# Designing a minibinder against a DUF6457 protein

The binder covers a mostly helical, largely nonpolar surface of its target, a DUF6457 domain-containing protein from Actinomycetes. Glycines and alanines lie among larger aliphatic and aromatic side chains, and the polar groups include an arginine, a tyrosine hydroxyl and exposed stretches of backbone.

Target sequence: MSENDEILQDWARRLAERLGVPLEQVPVDDILGLAGVAAHQVIRPAAPLTTYLVGFAAGLSVAGGEGGDRPGPAMELYAEAARRLAHRVAAEREAGESTS

Starting binder, 84 residues: SEELKKLTLRELAEIFKEHAKQIPPDELADIPDIDLAFFFLGLTEALSEDHPVYKMYEEPAKKIFIMVIEDMEEYIEEKKKENS

In silico complex, binder last:
Amino acid sequence: MSENDEILQDWARRLAERLGVPLEQVPVDDILGLAGVAAHQVIRPAAPLTTYLVGFAAGLSVAGGEGGDRPGPAMELYAEAARRLAHRVAAEREAGESTS
Amino acid sequence: SEELKKLTLRELAEIFKEHAKQIPPDELADIPDIDLAFFFLGLTEALSEDHPVYKMYEEPAKKIFIMVIEDMEEYIEEKKKENS
């Protein structure tokens, strides 16, 4: 439906193939989608910070043995948490603008 | 570059971070593949070099870092020319 979604998915596929990234073990689409949510809901520079922190959290989870030998499930968990926080920050900003 | 391909993932990560500090956050966010590079930076920094996941992604992460480092170097060099 969305042309932007199609462009993003095609880009992720081409990039993963060029870089040799195993798509099934790193959900590149979810990472790029998270970056877009952070950029839109928070501020554009928040995107790389967000992906860094989610990657770090996923790595800590896998290092502790909780994520098994794959970062994907932990990434999905932390990406969802990051998306919810980004939306909350945007809502708080709008509420503050209304009350101040 | 051929020099970057000889480096370890840890060495490339340090160069990546050093270059990122030289770029304003708004402009850093526009570097191609920067979001994926930062994801792998975080992922591999949380892991020891002996961990199976680190070893699994070591080569893909190196490829991403080399590509992004080269783009950042072009950006930094272009900004120097604009100021000269």
């Amino acid at each position: 439906m969305s042309e932007n979604d199609e462009i993003l998915q095609d880009w992720a596929r081409r990039l993963a193939e060029r870089l040799g990234v195993p798509l099934e073990q790193v959900p590149v689409d979810d990472i790029l989608g998270l970056a877009g949510v952070a950029a839109h809901q928070v501020i554009r520079p928040a995107a790389p910070l967000t992906t860094y922190l989610v990657g770090f959290a996923a790595g800590l989870s896998v290092a502790g043995g909780e994520g098994g030998d794959r970062p994907g499930p932990a990434m999905e968990l932390y990406a969802e948490a990051a998306r919810r926080l980004a939306h909350r920050v945007a809502a708080e900003r709008e509420a503050g603008e209304s009350t101040s | 570059s051929e020099e970057l391909k000889k480096l370890t993932l840890r060495e490339l990560a340090e160069i990546f971070k050093e270059h990122a500090k030289q770029i304003p956050p708004d402009e850093l966010a526009d570097i191609p593949d920067i979001d994926l590079a930062f994801f792998f930076l975080g992922l591999t920094e949380a892991l020891s070099e002996d961990h199976p996941v680190y070893k699994m992604y070591e080569e893909p992460a190196k490829k991403i870092f080399i590509m992004v480092i080269e783009d950042m170097e072009e950006y930094i060099e272009e900004k120097k020319k604009e100021n000269s």

Binder helix 4 supplies the core of the interface, lying against target residues P48, T51, Y52, G55 and F56. Helix 3 meets the target's R44 and P45, while helix 5 reaches its L19, Q25, V26 and P71.

Nothing here is measured: all structures and effects on binding are computed predictions. Each mutant is made from, and compared with, the best design so far, called the baseline. Substitutions always refer to the binder.

## Helix 4 and the segments flanking it

Under V53G+Y57H, predicted binding to the target is far worse. In the baseline, binder V53 rests against target V62, D69 and P71, while binder Y57 touches target V26 and P71 and hydrogen-bonds to the backbone of Q25. The mutant cannot be placed reliably on the target. Glycine removes a side chain and destabilizes helices, and histidine has less reach than tyrosine, so either could be responsible.

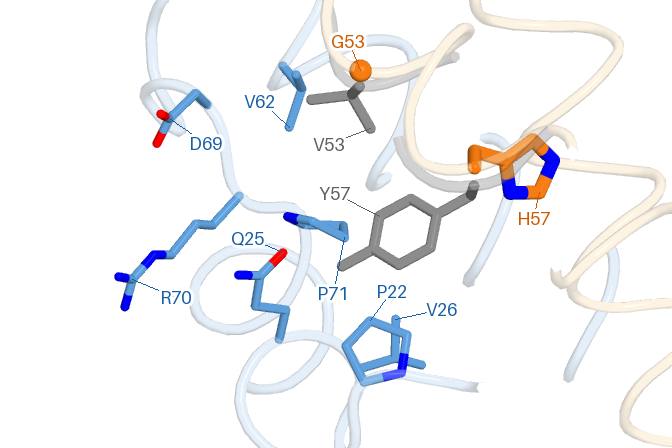
V53G+Y57H laid onto the baseline pose, with old side chains in gray, new ones in orange and target residues, including Q25, V62 and P71, in blue. Only one of the repeated predictions is pictured each time, with dashes for its possible hydrogen bonds; some don't hold up in repeat predictions, and the text doesn't count them.

Predicted affinity after A29I+L43D is sharply reduced. Binder A29 only grazes the target, but L43 sits against target G55 and P71 and shares a main-chain hydrogen bond with that glycine. No dependable complex emerges. Burying a carboxylate against this nonpolar patch is probably costly, although the added bulk at position 29 may contribute.

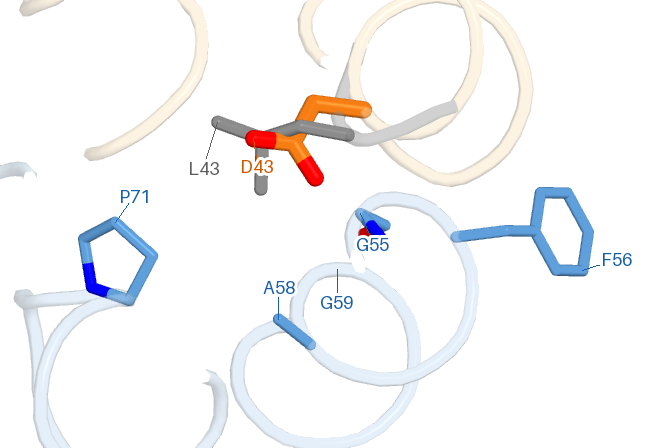
L43D laid onto the baseline pose, near target G55, A58 and P71.

When it comes to D26H+L36W, modelled binding gets much worse. Binder D26 hydrogen-bonds through its backbone to target R44, and binder L36 touches target L15. The mutant's own contacts are uncertain. Histidine gives up a negative charge near the arginine, and tryptophan may be too large for the space that leucine occupies.

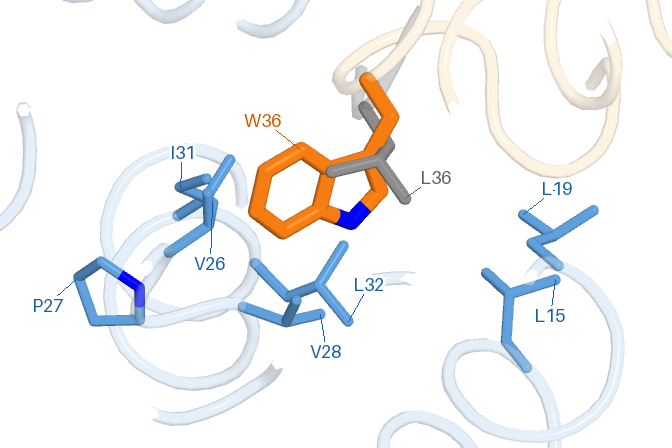
L36W laid onto the baseline pose, among target L15, V28, I31 and L32.

Under M56E+Y57F, binding is predicted to be far worse. Binder M56 lies against target Q25, whose backbone makes the hydrogen bond with binder Y57. Phenylalanine keeps the ring but lacks the hydroxyl for that bond. This is a plausible cause, but without a trustworthy structure it cannot be separated from the new charge at position 56.

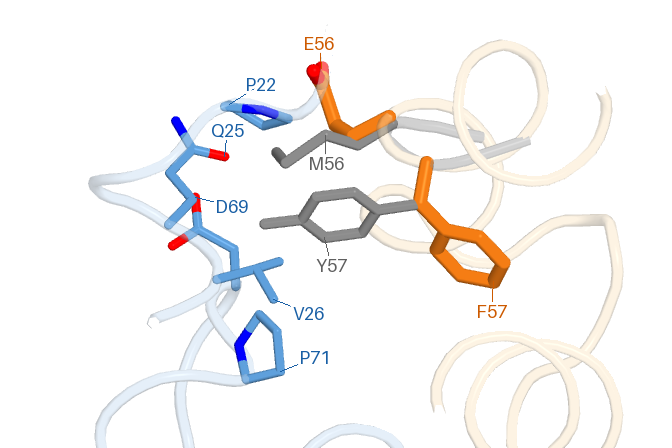
M56E+Y57F laid onto the baseline pose, beside target Q25, V26 and P71.

Computed affinity after F38Y+V53P is greatly reduced. Binder F38 contacts target P48 and Y52, and binder V53 presents a small nonpolar side chain from helix 5. The mutant has no well-defined placement. Proline lacks an amide hydrogen and constrains the backbone, so it may distort the helix; the extra hydroxyl at position 38 could also matter.

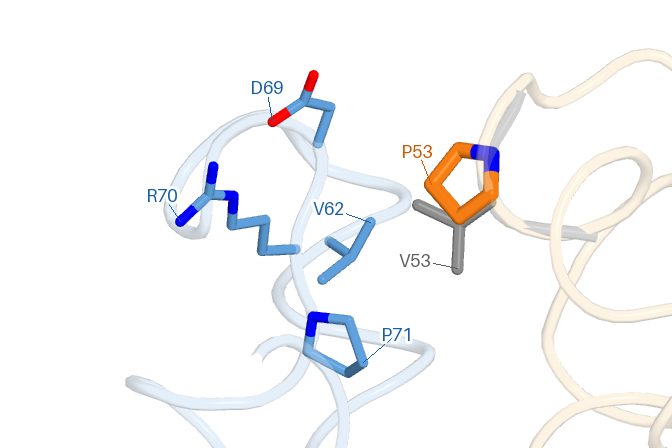
V53P laid onto the baseline pose, near target V62, D69 and P71.

With L47R+K63N, predicted binding gets much worse. From the loop after helix 4, binder L47 covers target G59, V62 and A63, while binder K63 leans on target L19. No reliable bound structure results. Arginine probably suits the nonpolar patch poorly, and asparagine lacks the long aliphatic stem that lysine can lay against a leucine.

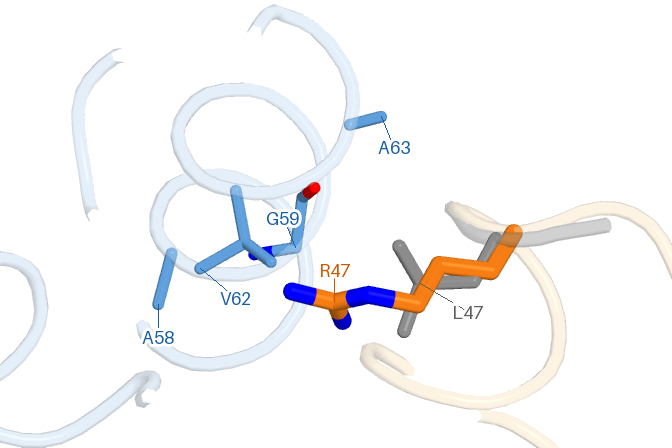
L47R laid onto the baseline pose, facing target G59, V62 and A63.

Under I34L+L41A, expected binding is far worse. Binder I34 only brushes target P48, whereas binder L41 presses against target Y52. The mutant's position is unresolved, but trimming leucine to a methyl group plausibly leaves that ring less well covered. The starting design remains the baseline.

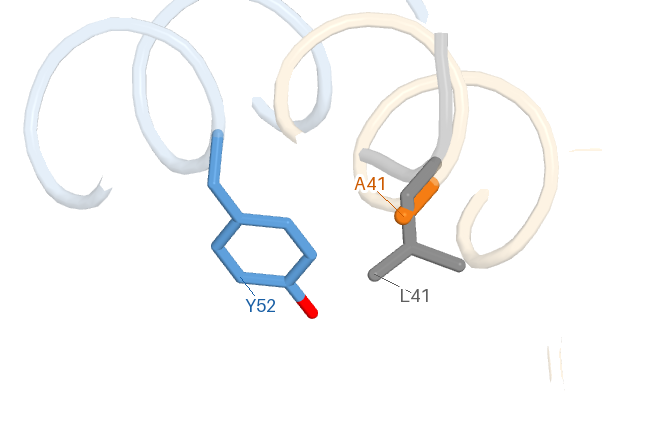
L41A laid onto the baseline pose, beside target Y52.

## The start of helix 4 and the preceding loop

Predicted affinity after D35N+F39Y is improved. Binder N35 keeps the aspartate's contacts with target A35 and A47 and its backbone hydrogen bond to T51, and also reaches P48. Binder Y39 meets target I31, T51, G55 and M75, just as phenylalanine does. Farther away, binder K63 gains a hydrogen bond to the backbone of target L19. A neutral amide may be easier to bury among these uncharged neighbors than a carboxylate, though neither substitution is tested alone here. Both enter the baseline.

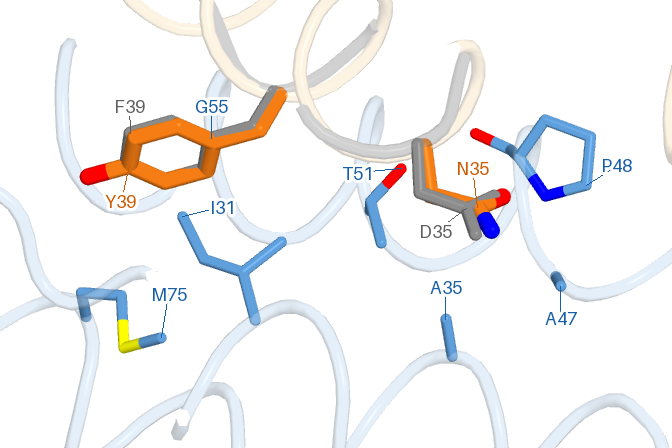
D35N+F39Y among target I31, A35, A47, P48, T51 and M75.

When it comes to D33F+L36I, modelled binding gets better. In this baseline, binder D33 only skims target W11 and L15, whereas the new phenylalanine settles against L15. Binder residue 36 trades target L15, V28 and I31 for L32. Binder M67 gains contact with target L19 as binder K63 loses both its contact and its hydrogen bond there. Replacing a charge with a ring beside a leucine is a reasonable source of the gain, but the credit belongs to the pair, and both are carried forward.

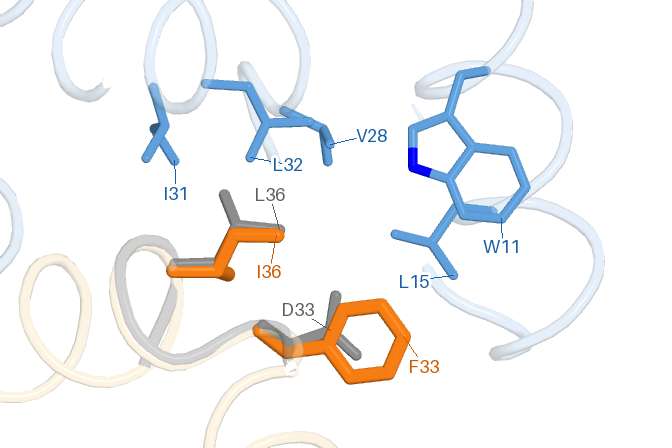
D33F+L36I beside target W11, L15, V28, I31 and L32.

## The aromatic patch and the periphery

Under F38Y+E45D, predicted binding is far worse. Both original residues engage target Y52: binder F38 lies against it, and binder E45 hydrogen-bonds to it while touching target F56. Adding a hydroxyl to one and shortening the other may disturb their shared site, but there is no dependable structure to confirm this. Neither is kept.

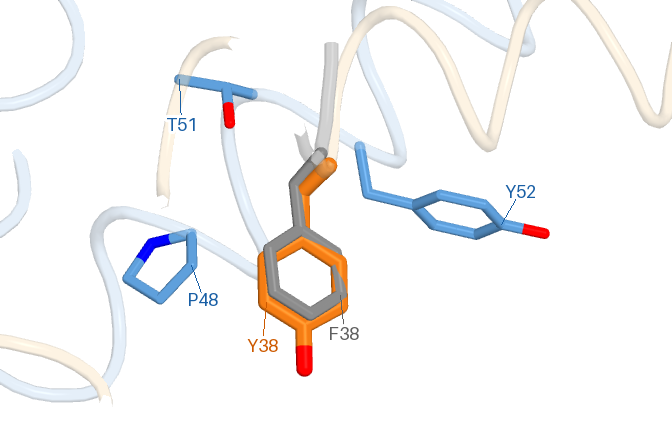
F38Y laid onto the baseline pose, near target P48, T51 and Y52.

Computed affinity after F38Y+M56K is essentially unchanged. Binder Y38 retains the contacts with target P48 and Y52, while K56 makes only glancing contact with target Q25, where methionine sits more closely. Tyrosine can therefore fit at position 38, and it seems unlikely to explain the previous loss by itself. The baseline stays as it is.

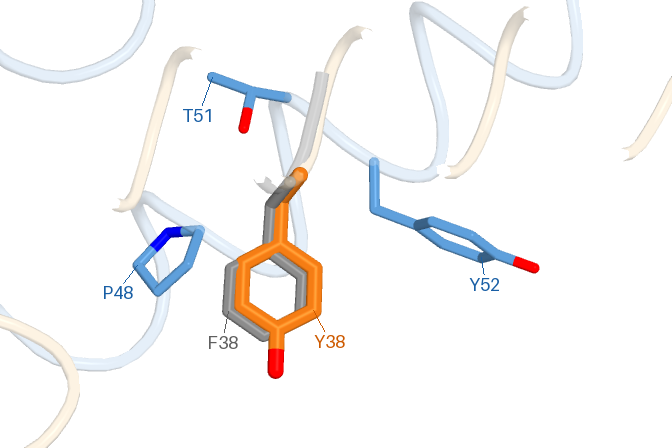
F38Y with target P48, T51 and Y52.

With E14K+M56K, predicted binding stays about where it was. Binder position 14, in helix 2, has no lasting target contact with either charge, and K56 again loosens the contact with target Q25. Two neutral results suggest that the methionine contributes little. Neither substitution is adopted.

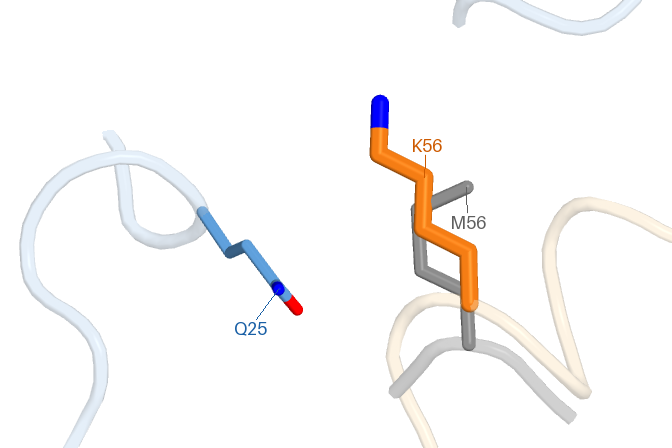
M56K beside target Q25.

Under F40L+E45D, binding is predicted to be better. Binder D45 preserves the hydrogen bond to target Y52 and the contact with F56, while the smaller L40 largely withdraws from target V26. Target P48 gains contacts with binder A29 and I34 and loses one with binder N35. The binder may be seating itself a little differently, although the contacts do not clearly explain the gain. Both substitutions join the baseline. E45D thus appears in both a large predicted loss and a gain, a warning against judging a substitution from one pairing.

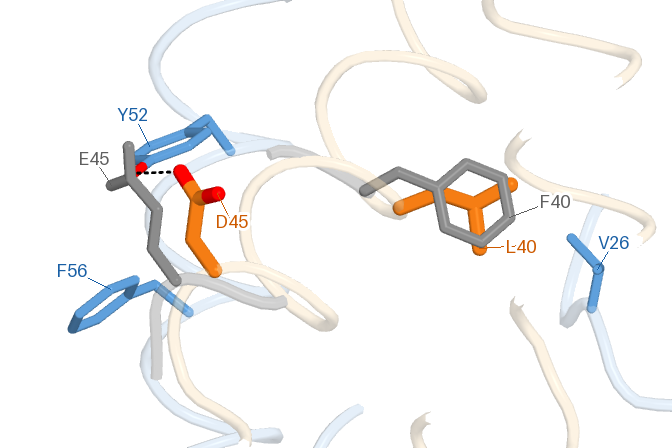
F40L+E45D with target V26, Y52 and F56.

## Around target P71 and G55

Expected affinity after M56Y+Y57A is greatly reduced. Alanine at binder position 57 loses the hydrogen bond to the target's Q25 backbone along with the contacts to Q25, V26 and P71. The new tyrosine at 56 only brushes target Q25 and R70, and binder I34 leaves target P48. An aromatic ring one position away apparently cannot substitute, as expected in a helix, where successive side chains point in quite different directions.

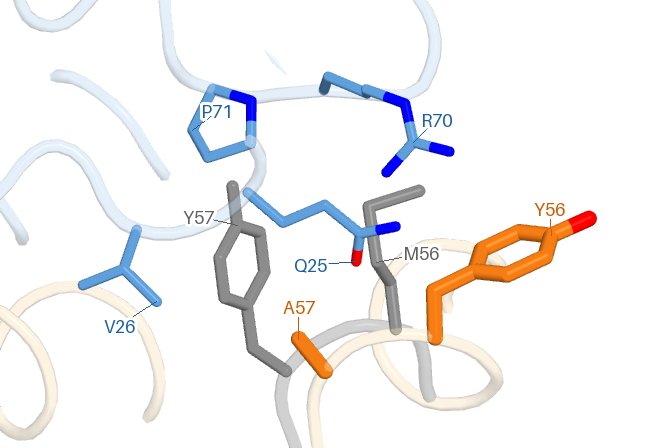
M56Y+Y57A near target Q25, V26, R70 and P71.

When it comes to L43F+M67K, modelled binding gets worse. Binder F43 extends its reach to target G59 and V62, but the main-chain hydrogen bond with G55 disappears, and binder V53 loses target P71. Binder K67 gives up methionine's contacts with target L15 and L19. The larger ring may wedge the backbones apart, while lysine probably prefers solvent to the two leucines. More contact at one position need not make a better interface.

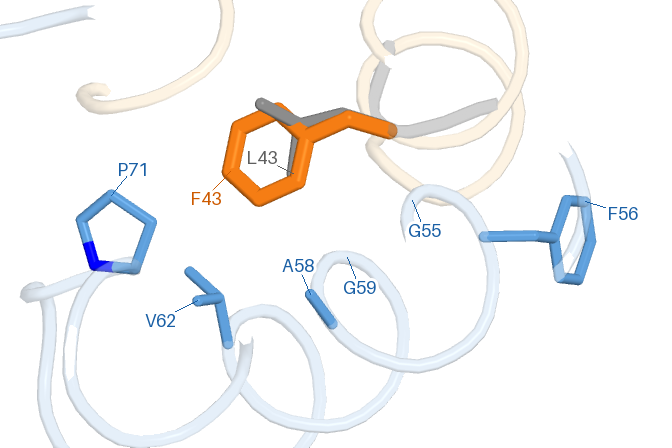
L43F against target G55, A58, G59, V62 and P71.

Under F38Y+Y39F, predicted binding is far worse. In the baseline, binder F38 meets target P48 and Y52, and binder Y39 lies among target P27, I31, T51, G55 and M75. Moving the hydroxyl from one ring to the other leaves no reliable complex. Each new residue is accommodated in an earlier design, so the contacts offer no simple explanation, and the effect probably depends on context. The baseline is retained.

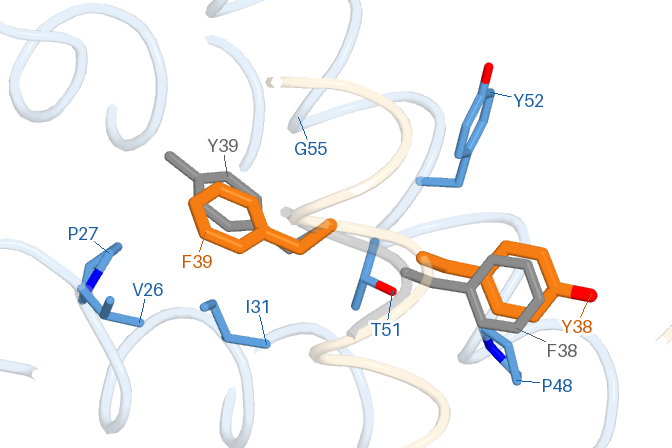
F38Y+Y39F laid onto the baseline pose, among target P27, I31, P48, T51 and Y52.

## The interface as a whole

The best design combines D35N+F39Y, D33F+L36I and F40L+E45D. It is predicted to bind far better than the starting design, and its interface is modelled with confidence.

Final binder: SEELKKLTLRELAEIFKEHAKQIPPDELADIPFINIAFYLLGLTDALSEDHPVYKMYEEPAKKIFIMVIEDMEEYIEEKKKENS

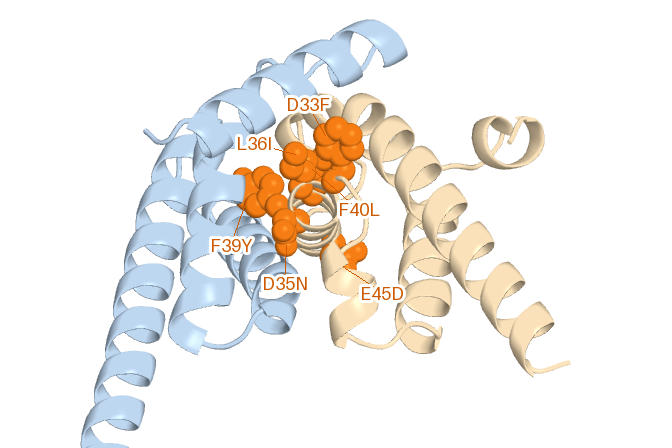
The final complex, with the target in pale blue, the binder in pale orange and side chains that differ from the start as orange spheres.

The predictions favor a mostly nonpolar binder face centered on helix 4. Binder F38 and L41 cover target Y52, binder Y39 lies among target I31, T51 and M75, and binder L43, A46 and L47 follow the target helix from G55 to A63. Near the start of helix 4, they favor an aromatic residue at 33, a neutral amide at 35 and a modest aliphatic side chain at 36, with leucine farther along at 40. All of these gains come from paired substitutions.

Polar groups are favored where they have partners. Binder D26 and D30 form salt bridges with target R44, binder D45 hydrogen-bonds to target Y52, and binder H51 to the backbone of target V62. On helix 5, the predictions favor keeping nonpolar V53 and M67 and, especially, Y57, which provides both a ring and a hydrogen bond. Binder positions 14 and 56 tolerate lysine.

The predicted losses argue against charge at binder positions 43, 47 and 67, large rings at 36 and 43, alanine at 41, glycine or proline at 53, and replacing the tyrosine at 57. Tyrosine at 38 is at best neutral in the pairs examined, so phenylalanine remains the favored choice there.